Mutating a minibinder against a C-type lectin domain protein from Anas

The target is a C-type lectin domain-containing protein from Anas, a genus of ducks.

Target sequence: MAVCLSVCLSADGGGCELCPVGWTLHRRKCFWVTSKSSSWRESRENCSHQRAQLLVPEDQGELDFLNRVIQKPTRYFWIGLSQPSVGMAWTWLDGSRLDQSRFNLSTPNASGACGALREDRIISETCGSALAWICQKEAVLL

Starting design: SVRAFIKRALAIVRARAKKGTKKSRRKIKRALKYLKEQRELHKEDGEDDKLFKKAIKEVKYRLRHA

The two are predicted to dock like this:
């Protein structure tokens, strides 16, 4: 599947949506899918160094898009989801709670407290595990 | 690549500069800010830094003459 660097809307009404070097554009958001692996905390810090944050998907369609672009069915990617402590709600980095009815979920890992993406599904995994990760940021409108 | 990103950004700036409107000038200013941010993220690569520096110089010129 082709990876877009920029999209221009109309000459009068929109502008051109632009992502950083090496990032993928989709629906006004830029995504960076890493090949390197780190813990969940280190991955979050790495996104911040790019003036971005770990993925907080808007809907399942965004995850489906990423699955099609990544085409790595055995790889796991950290996303911006965690559980502060056992028994507490799973929470996105934007503060919202995970609505389990809105996303494809895999069988939870009983020991995991951090969220990751595998294919089009959200899974739980031990936060110290070394996984690749996905950063997001808003596309720049020029 | 950095070259491709810069080529695309400059193409947009050049088109905006031809219009000479208040809206177009704001978009050129936004592009300048964006290039500076990207330069900072790539400054440890000397060749990338030079490419960004040259691009920023052109955008500043375009902004003055838009």
């Amino acid at each position: 599947m082709a990876v877009c660097l920029s999209v221009c809307l109309s000459a009068d009404g929109g502008g051109c949506e632009l992502c950083p070097v090496g990032w993928t554009l989709h629906r006004r958001k830029c995504f960076w899918v890493t090949s390197k692996s780190s813990s969940w905390r280190e991955s979050r810090e790495n996104c911040s160094h790019q003036r971005a944050q770990l993925l907080v998907p808007e809907d399942q369609g965004e995850l489906d898009f990423l699955n099609r672009v990544i085409q790595k069915p055995t790889r796991y990617f950290w996303i911006g989801l965690s559980q502060p402590s056992v028994g507490m709600a799973w929470t996105w980095l934007d503060g919202s709670r995970l609505d389990q009815s809105r996303f494809n979920l895999s069988t939870p890992n009983a020991s995991g407290a951090c969220g990751a993406l595998r294919e089009d599904r959200i899974i739980s995994e031990t936060c110290g595990s070394a996984l690749a990760w996905i950063c997001q940021k808003e596309a720049v409108l020029l | 690549s950095v070259r491709a990103f810069i080529k695309r950004a400059l193409a947009i700036v050049r088109a905006r500069a031809k219009k000479g409107t208040k809206k177009s000038r704001r978009k050129i200013k936004r592009a300048l800010k964006y290039l500076k941010e990207q330069r900072e993220l790539h400054k440890e690569d000397g060749e990338d830094d030079k490419l960004f520096k040259k691009a920023i110089k052109e955008v500043k010129y375009r902004l003055r003459h838009a």

Every structure and binding outcome here is computed, and none is measured.

The 66-residue design uses two of its three helices to hold a site formed by the two ends of the target chain. Helix 1 runs along target S6, C16, L18, P20 and V21 and reaches the terminal L142. Helix 2 covers target L18, P20 and V140 to L142. Each mutant is built on the best design so far, called the reference, and compared with it. Residues belong to the binder unless marked as the target's.

Mutant 1 is F5L/R30K. F5 lies against target L18, P20 and V21, while R30 rests on target V140 and L142 and hydrogen-bonds to the backbone of target L141. Following these mutations, the binder is predicted to bind more weakly. It has no reliable modelled placement, so new contacts cannot be read. Both swaps look conservative, but either the lost ring or the lost guanidinium group could matter.

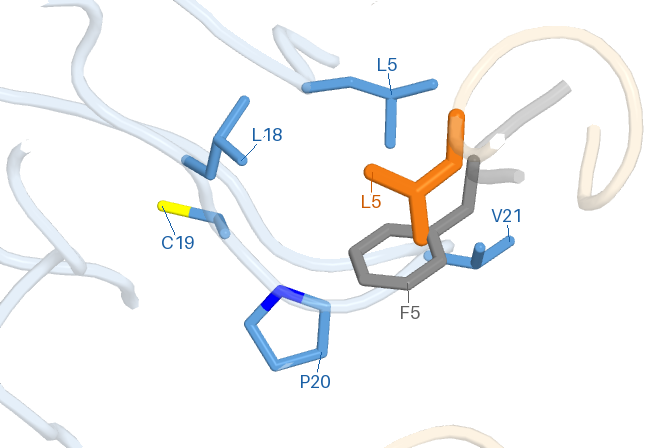
F5L beside target L18, P20 and V21, with the old side chain gray, the new one orange and target residues blue. These views use one predicted model apiece and draw its polar contacts as dashes; the text goes by what most predictions agree on, which may be fewer bonds.

Mutant 2 is F5V/A31M. It changes the same phenylalanine along with A31, which touches target L142. Set against the reference, its predicted binding is inferior, and its position on the target is uncertain. Valine may cover too little surface, or methionine may crowd the target's last residue.

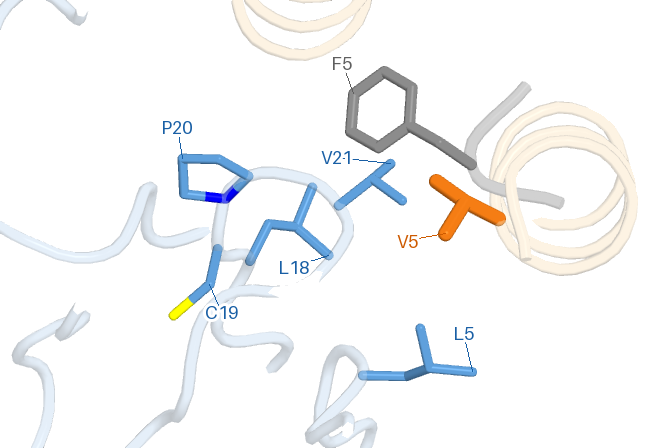
F5V with target L18, P20 and V21.

Mutant 3 is K27F, in helix 2, where the lysine lies along target L142. If this mutation goes ahead, the reference is expected to remain the better binder. No dependable pose emerges. A flexible, positive side chain plausibly suits the target's chain end, with its free carboxylate, better than a rigid ring.

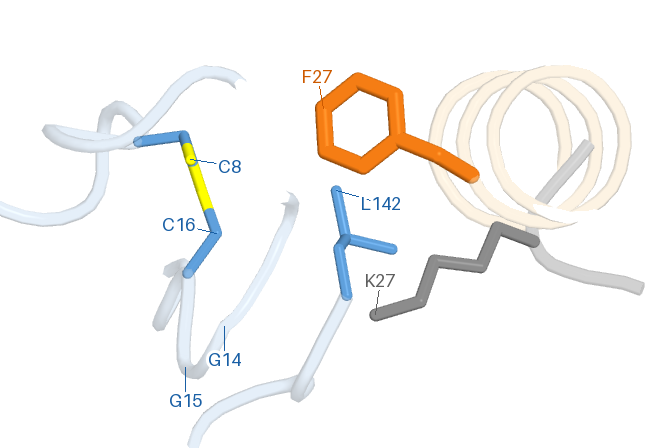
K27F near target G14, G15 and L142.

Mutant 4 is K19N/K27S/R30W. K19 grazes target A11, while K27 and R30 both touch target L142. The mutant is one to drop, with weaker predicted binding and no settled placement. Stripping positive charge from around the target's terminus may be the cost, though the mutations cannot be separated.

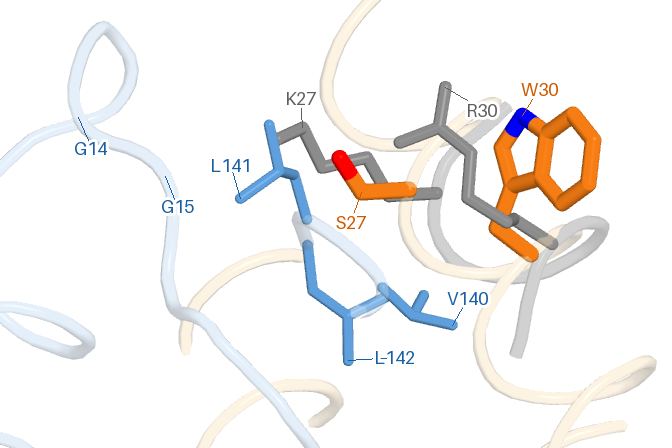
R30W and K27S near target V140, L141 and L142.

Mutant 5 is F5L alone, at the patch formed by target L18, P20 and V21. Predicted affinity is reduced, and the pose is again uncertain. This mutation is therefore harmful even without R30K. Leucine is hydrophobic too, so the patch probably needs the breadth of a ring.

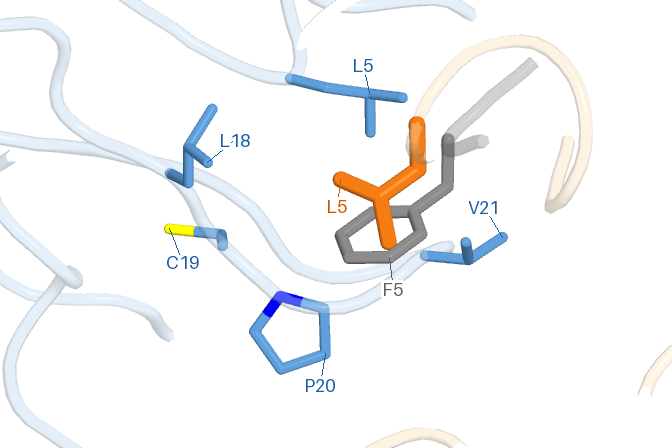
F5L with target L18, C19, P20 and V21.

Mutant 6 is R16N. This helix 1 arginine hydrogen-bonds to the backbone of target L142. After the change, the binder is expected to hold the target more weakly, and it cannot be placed with confidence. Asparagine can donate hydrogen bonds, but it is uncharged and probably too short to make this one.

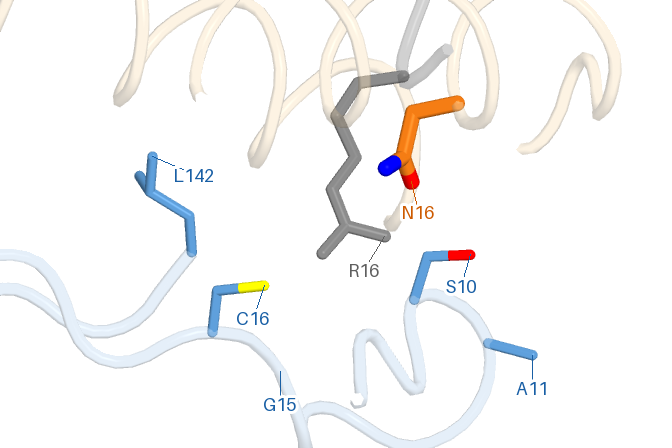
R16N near target G15, C16 and L142.

Mutant 7 is V2A/Y34D/H42L. V2 touches target V21, and H42 brushes it. Y34 lies on target L18 and V140 and hydrogen-bonds to the backbone of that leucine. Compared with the reference, modelled binding is poorer, with no trustworthy pose. A carboxylate on a hydrophobic surface is a likely culprit, although the other mutations may contribute.

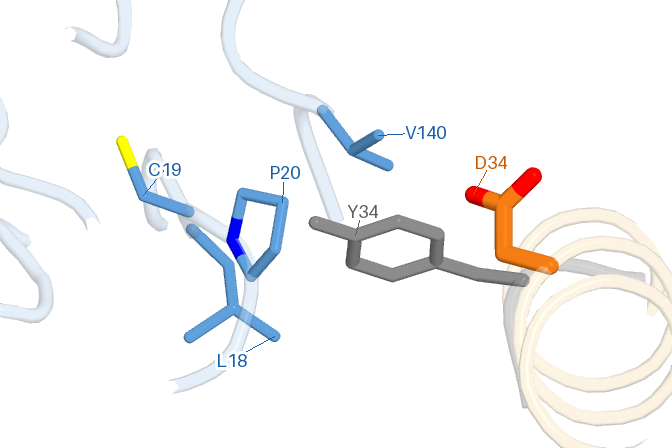
Y34D near target L18, P20 and V140, with the mutant laid onto the earlier design's pose.

Mutant 8 is R8N/A31K/L41H. R8 hydrogen-bonds to target S6, A31 meets target L142, and L41 only skims target Q50. Should these go ahead, the reference is predicted to bind better than the mutant, whose placement is unresolved. Asparagine may lack reach, and lysine may be too large for the alanine's space.

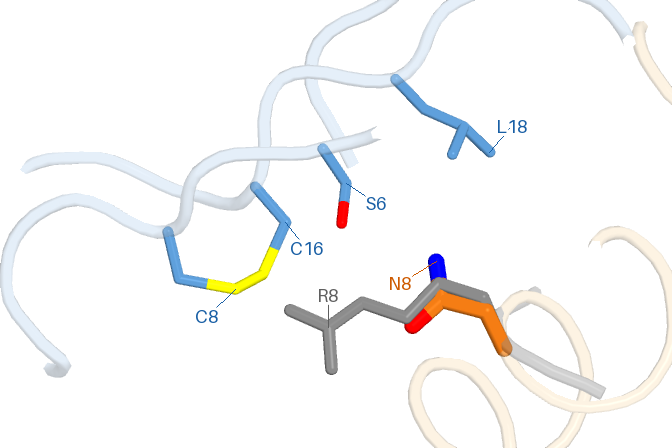
R8N near target S6, C8 and L18, with the mutant laid onto the earlier design's pose.

Mutant 9 is I12Q/R16S/E37Q. I12 bridges target C16 and L142, R16 bonds to the latter's backbone, and E37 lightly touches target R51. This is one to discard, with lower computed affinity and no firm pose. The loss fits the R16N result, but a polar group at position 12 may also hurt.

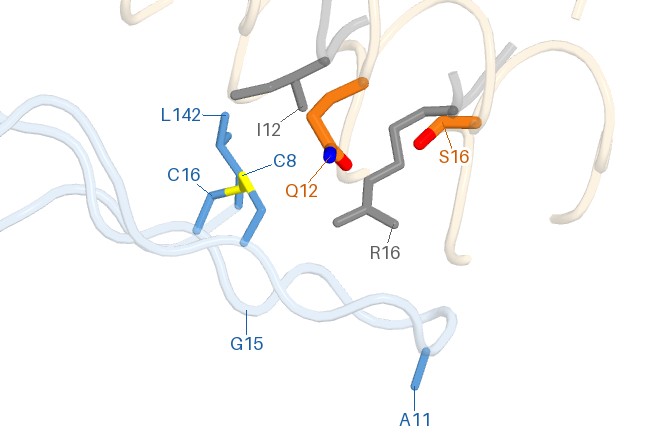
I12Q and R16S near target C16 and L142.

Mutant 10 is A11G/Y34F. A11 has no steady target contact, while Y34 covers target L18 and V140 and makes its backbone hydrogen bond. Predicted affinity is greatly improved, and this becomes the reference. G11 makes no steady contact either. F34 gives up the hydrogen bond but now touches target C19 and P20 as well. Losing the hydroxyl may let the ring settle more fully, though a contribution from the glycine cannot be excluded.

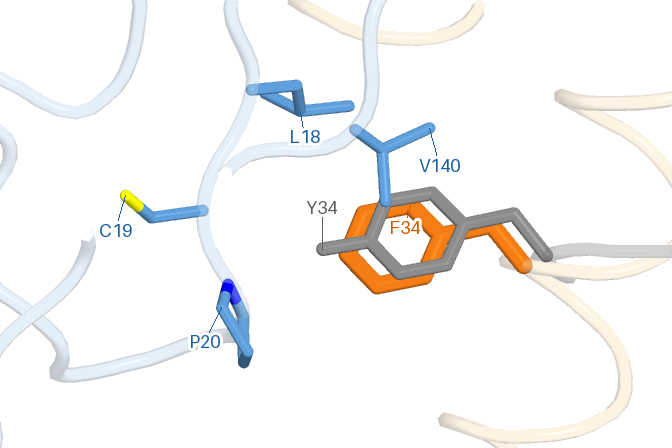
Y34F with target L18, C19, P20 and V140.

Mutant 11 is S1V/R8Q/A31N. S1 grazes target V21, R8 bonds to target S6, and A31 sits against target L142. Following these mutations, predicted binding is much weaker, and no reliable pose remains. A larger, polar residue at position 31 may fit badly against leucine, and losing the arginine may add to the damage.

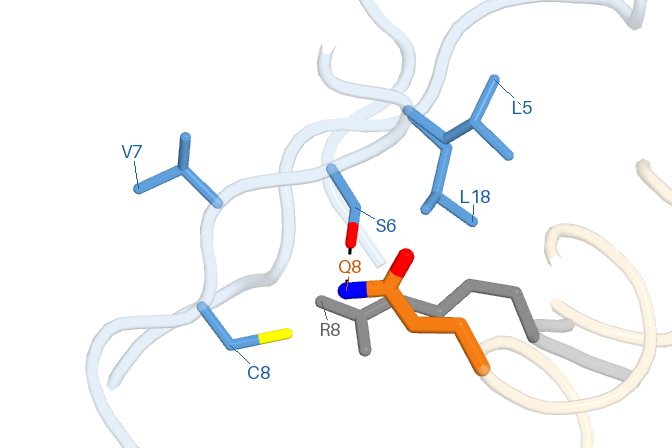
R8Q near target L5, S6 and L18.

Mutant 12 is L41D, in helix 2, where the leucine only brushes target H49 and Q50. Set against the reference, its modelled binding is far superior, and it takes over as the reference. D41 forms a salt bridge with target R51. The likely gain is that an underused hydrophobic side chain becomes a partner for a nearby positive charge.

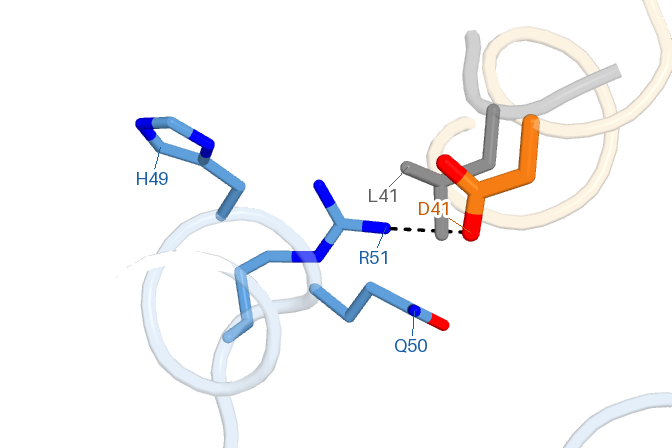
L41D with target H49, Q50 and R51.

Mutant 13 is R30V/A31L/E37V. R30 holds target V140 to L142, A31 touches target L142, and E37 by now has its own salt bridge with target R51. If these go ahead, the reference is expected to be by far the better binder. V30 keeps only target L142, L31 makes glancing contacts, and V37 touches the arginine without pairing charges. I12 slips from target C16 and L142 toward target G13, and F5 loses target L18. Added hydrophobicity apparently cannot replace the lost polar bonds and fit.

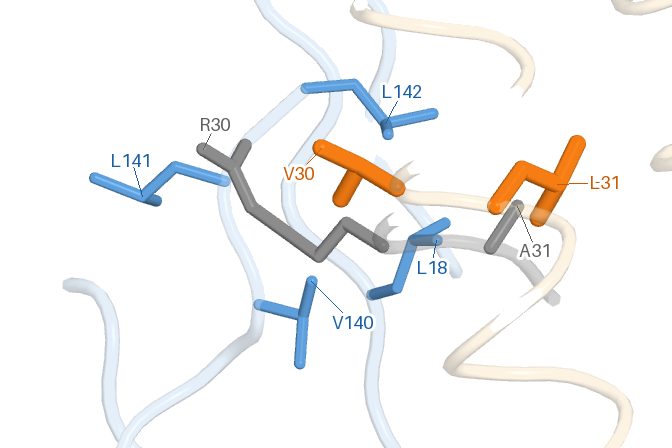
R30V and A31L with target L18, V140, L141 and L142.

Mutant 14 is F5S/F34I/E37M. Both phenylalanines touch target L18, and E37 pairs with target R51. The mutant is dropped, since its predicted binding is far worse. The binder adopts a different pose: S5 retains only target V21, I34 moves to target L9 and L142, and M37 skims the latter. The rings and salt bridge probably help fix its orientation.

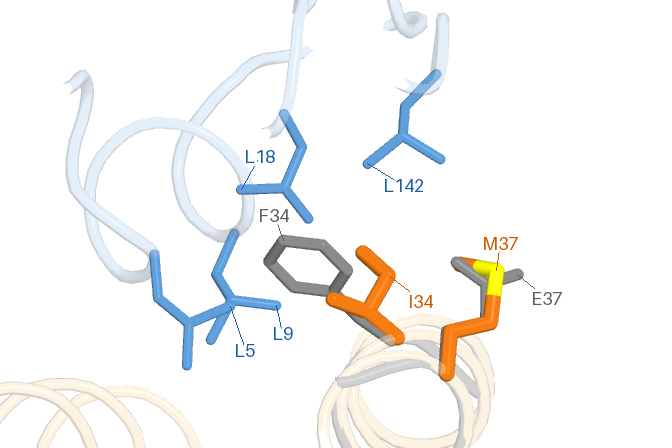
F34I and E37M with target L9, L18 and L142, the old binder laid onto the new pose.

Mutant 15 is R8Q/I12T. R8 bonds to target S6, and I12 spans target C16 and L142. Predicted affinity is sharply reduced. Q8 still touches the serine but loses the hydrogen bond, T12 keeps the same neighbours, and F5 loses target L18. The shorter side chains may hold helix 1 less snugly.

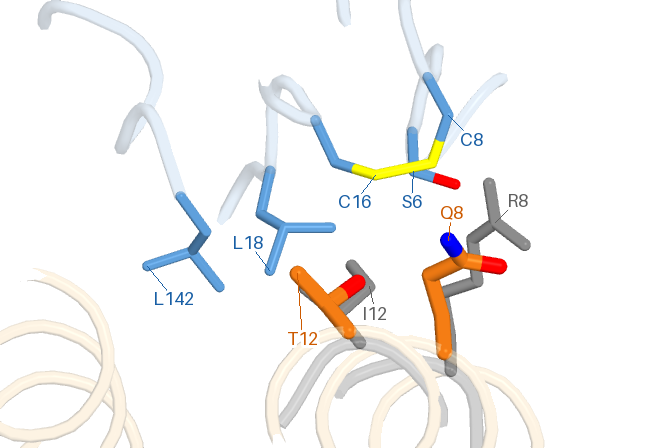
R8Q and I12T with target S6, C16, L18 and L142.

Mutant 16 is K27R/D41L. K27 lies along target L142, and D41 pairs with target R51. With these mutations, the binder is predicted to bind far more weakly. R27 keeps the lysine's contact, whereas L41 merely grazes target Q50. Since this undoes the mutation of mutant 12, the missing salt bridge is the likely cause.

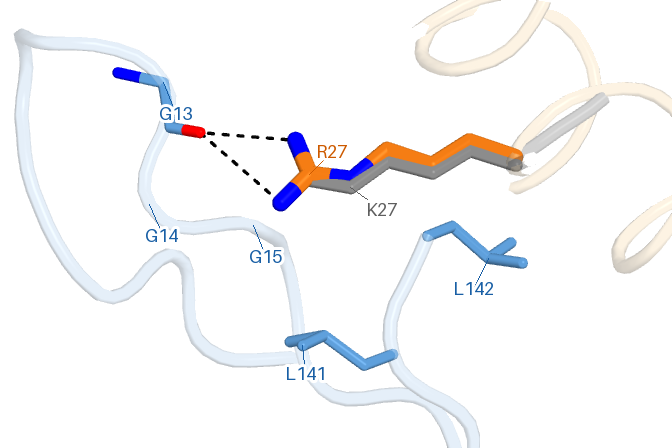
K27R near target G14, L141 and L142.

Mutant 17 is K19Q/K23R/K50R. K19 brushes target G13, while K23 in helix 2 and K50 in helix 3 have no steady target contact. Against the reference, its computed binding is superior, and all three mutations are carried forward. Q19 hydrogen-bonds to the backbone of target L9, and R23 to that of target G13. The unchanged K27 gains bonds to the backbone of target G14 and L141, while R50 stays clear of the target. Glycine-rich loops expose their backbone, so these donors plausibly secure this one together.

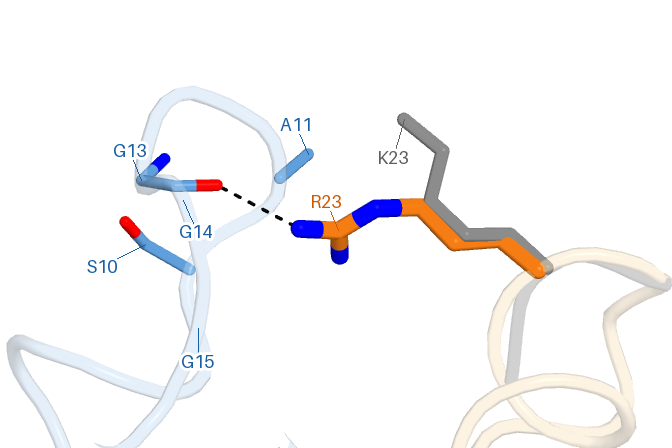
K23R near target G13, G14 and G15, the old binder laid onto the new pose.

Mutant 18 is V2L/R23E. V2 rests on target V21, and R23 bonds to target G13. If these go ahead, the reference is predicted to remain much the stronger binder. The pose shifts, L2 hardly reaches the valine, and E23 has no steady contact. R8 leaves target E17 and L18 for target S6, and A15 loses target L9. Glutamate cannot donate a hydrogen bond to a backbone carbonyl, which may release the loop, though V2L could share the blame.

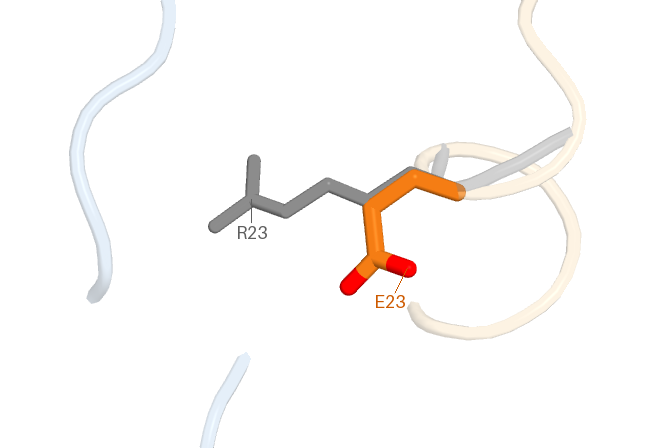
R23E, with the old binder laid onto the new pose and no target residue close enough to be drawn.

The best design overall is mutant 17, carrying A11G/K19Q/K23R/Y34F/L41D/K50R. It has a confidently modelled interface and is predicted to bind far better than the starting design.

Final design: SVRAFIKRALGIVRARAKQGTKRSRRKIKRALKFLKEQREDHKEDGEDDRLFKKAIKEVKYRLRHA

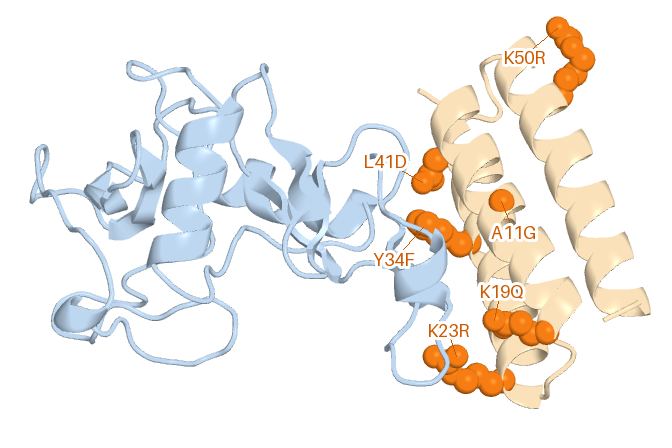
The whole final complex, with the target pale blue, the binder pale orange and side chains that differ from the start as orange spheres.

The predictions favor a fitted hydrophobic centre: phenylalanines at binder positions 5 and 34 over target L18 to V21, with I12 and a small A31 against target L142. Around it, they favor long hydrogen-bond donors. R16, K27 and R30 hold the backbone at the target's C-terminus, while R8, Q19 and R23 hold that of its N-terminal segment. Target R51 calls for acidic partners, most clearly D41 and probably E37.

They disfavor smaller residues at position 5, a short side chain at 16, phenylalanine at 27 and leucine at 41. Less certainly, because these changes only come in combination, they also disfavor enlarging A31, replacing R8 or R30, making position 12 polar, and placing an acid at 23 or 34.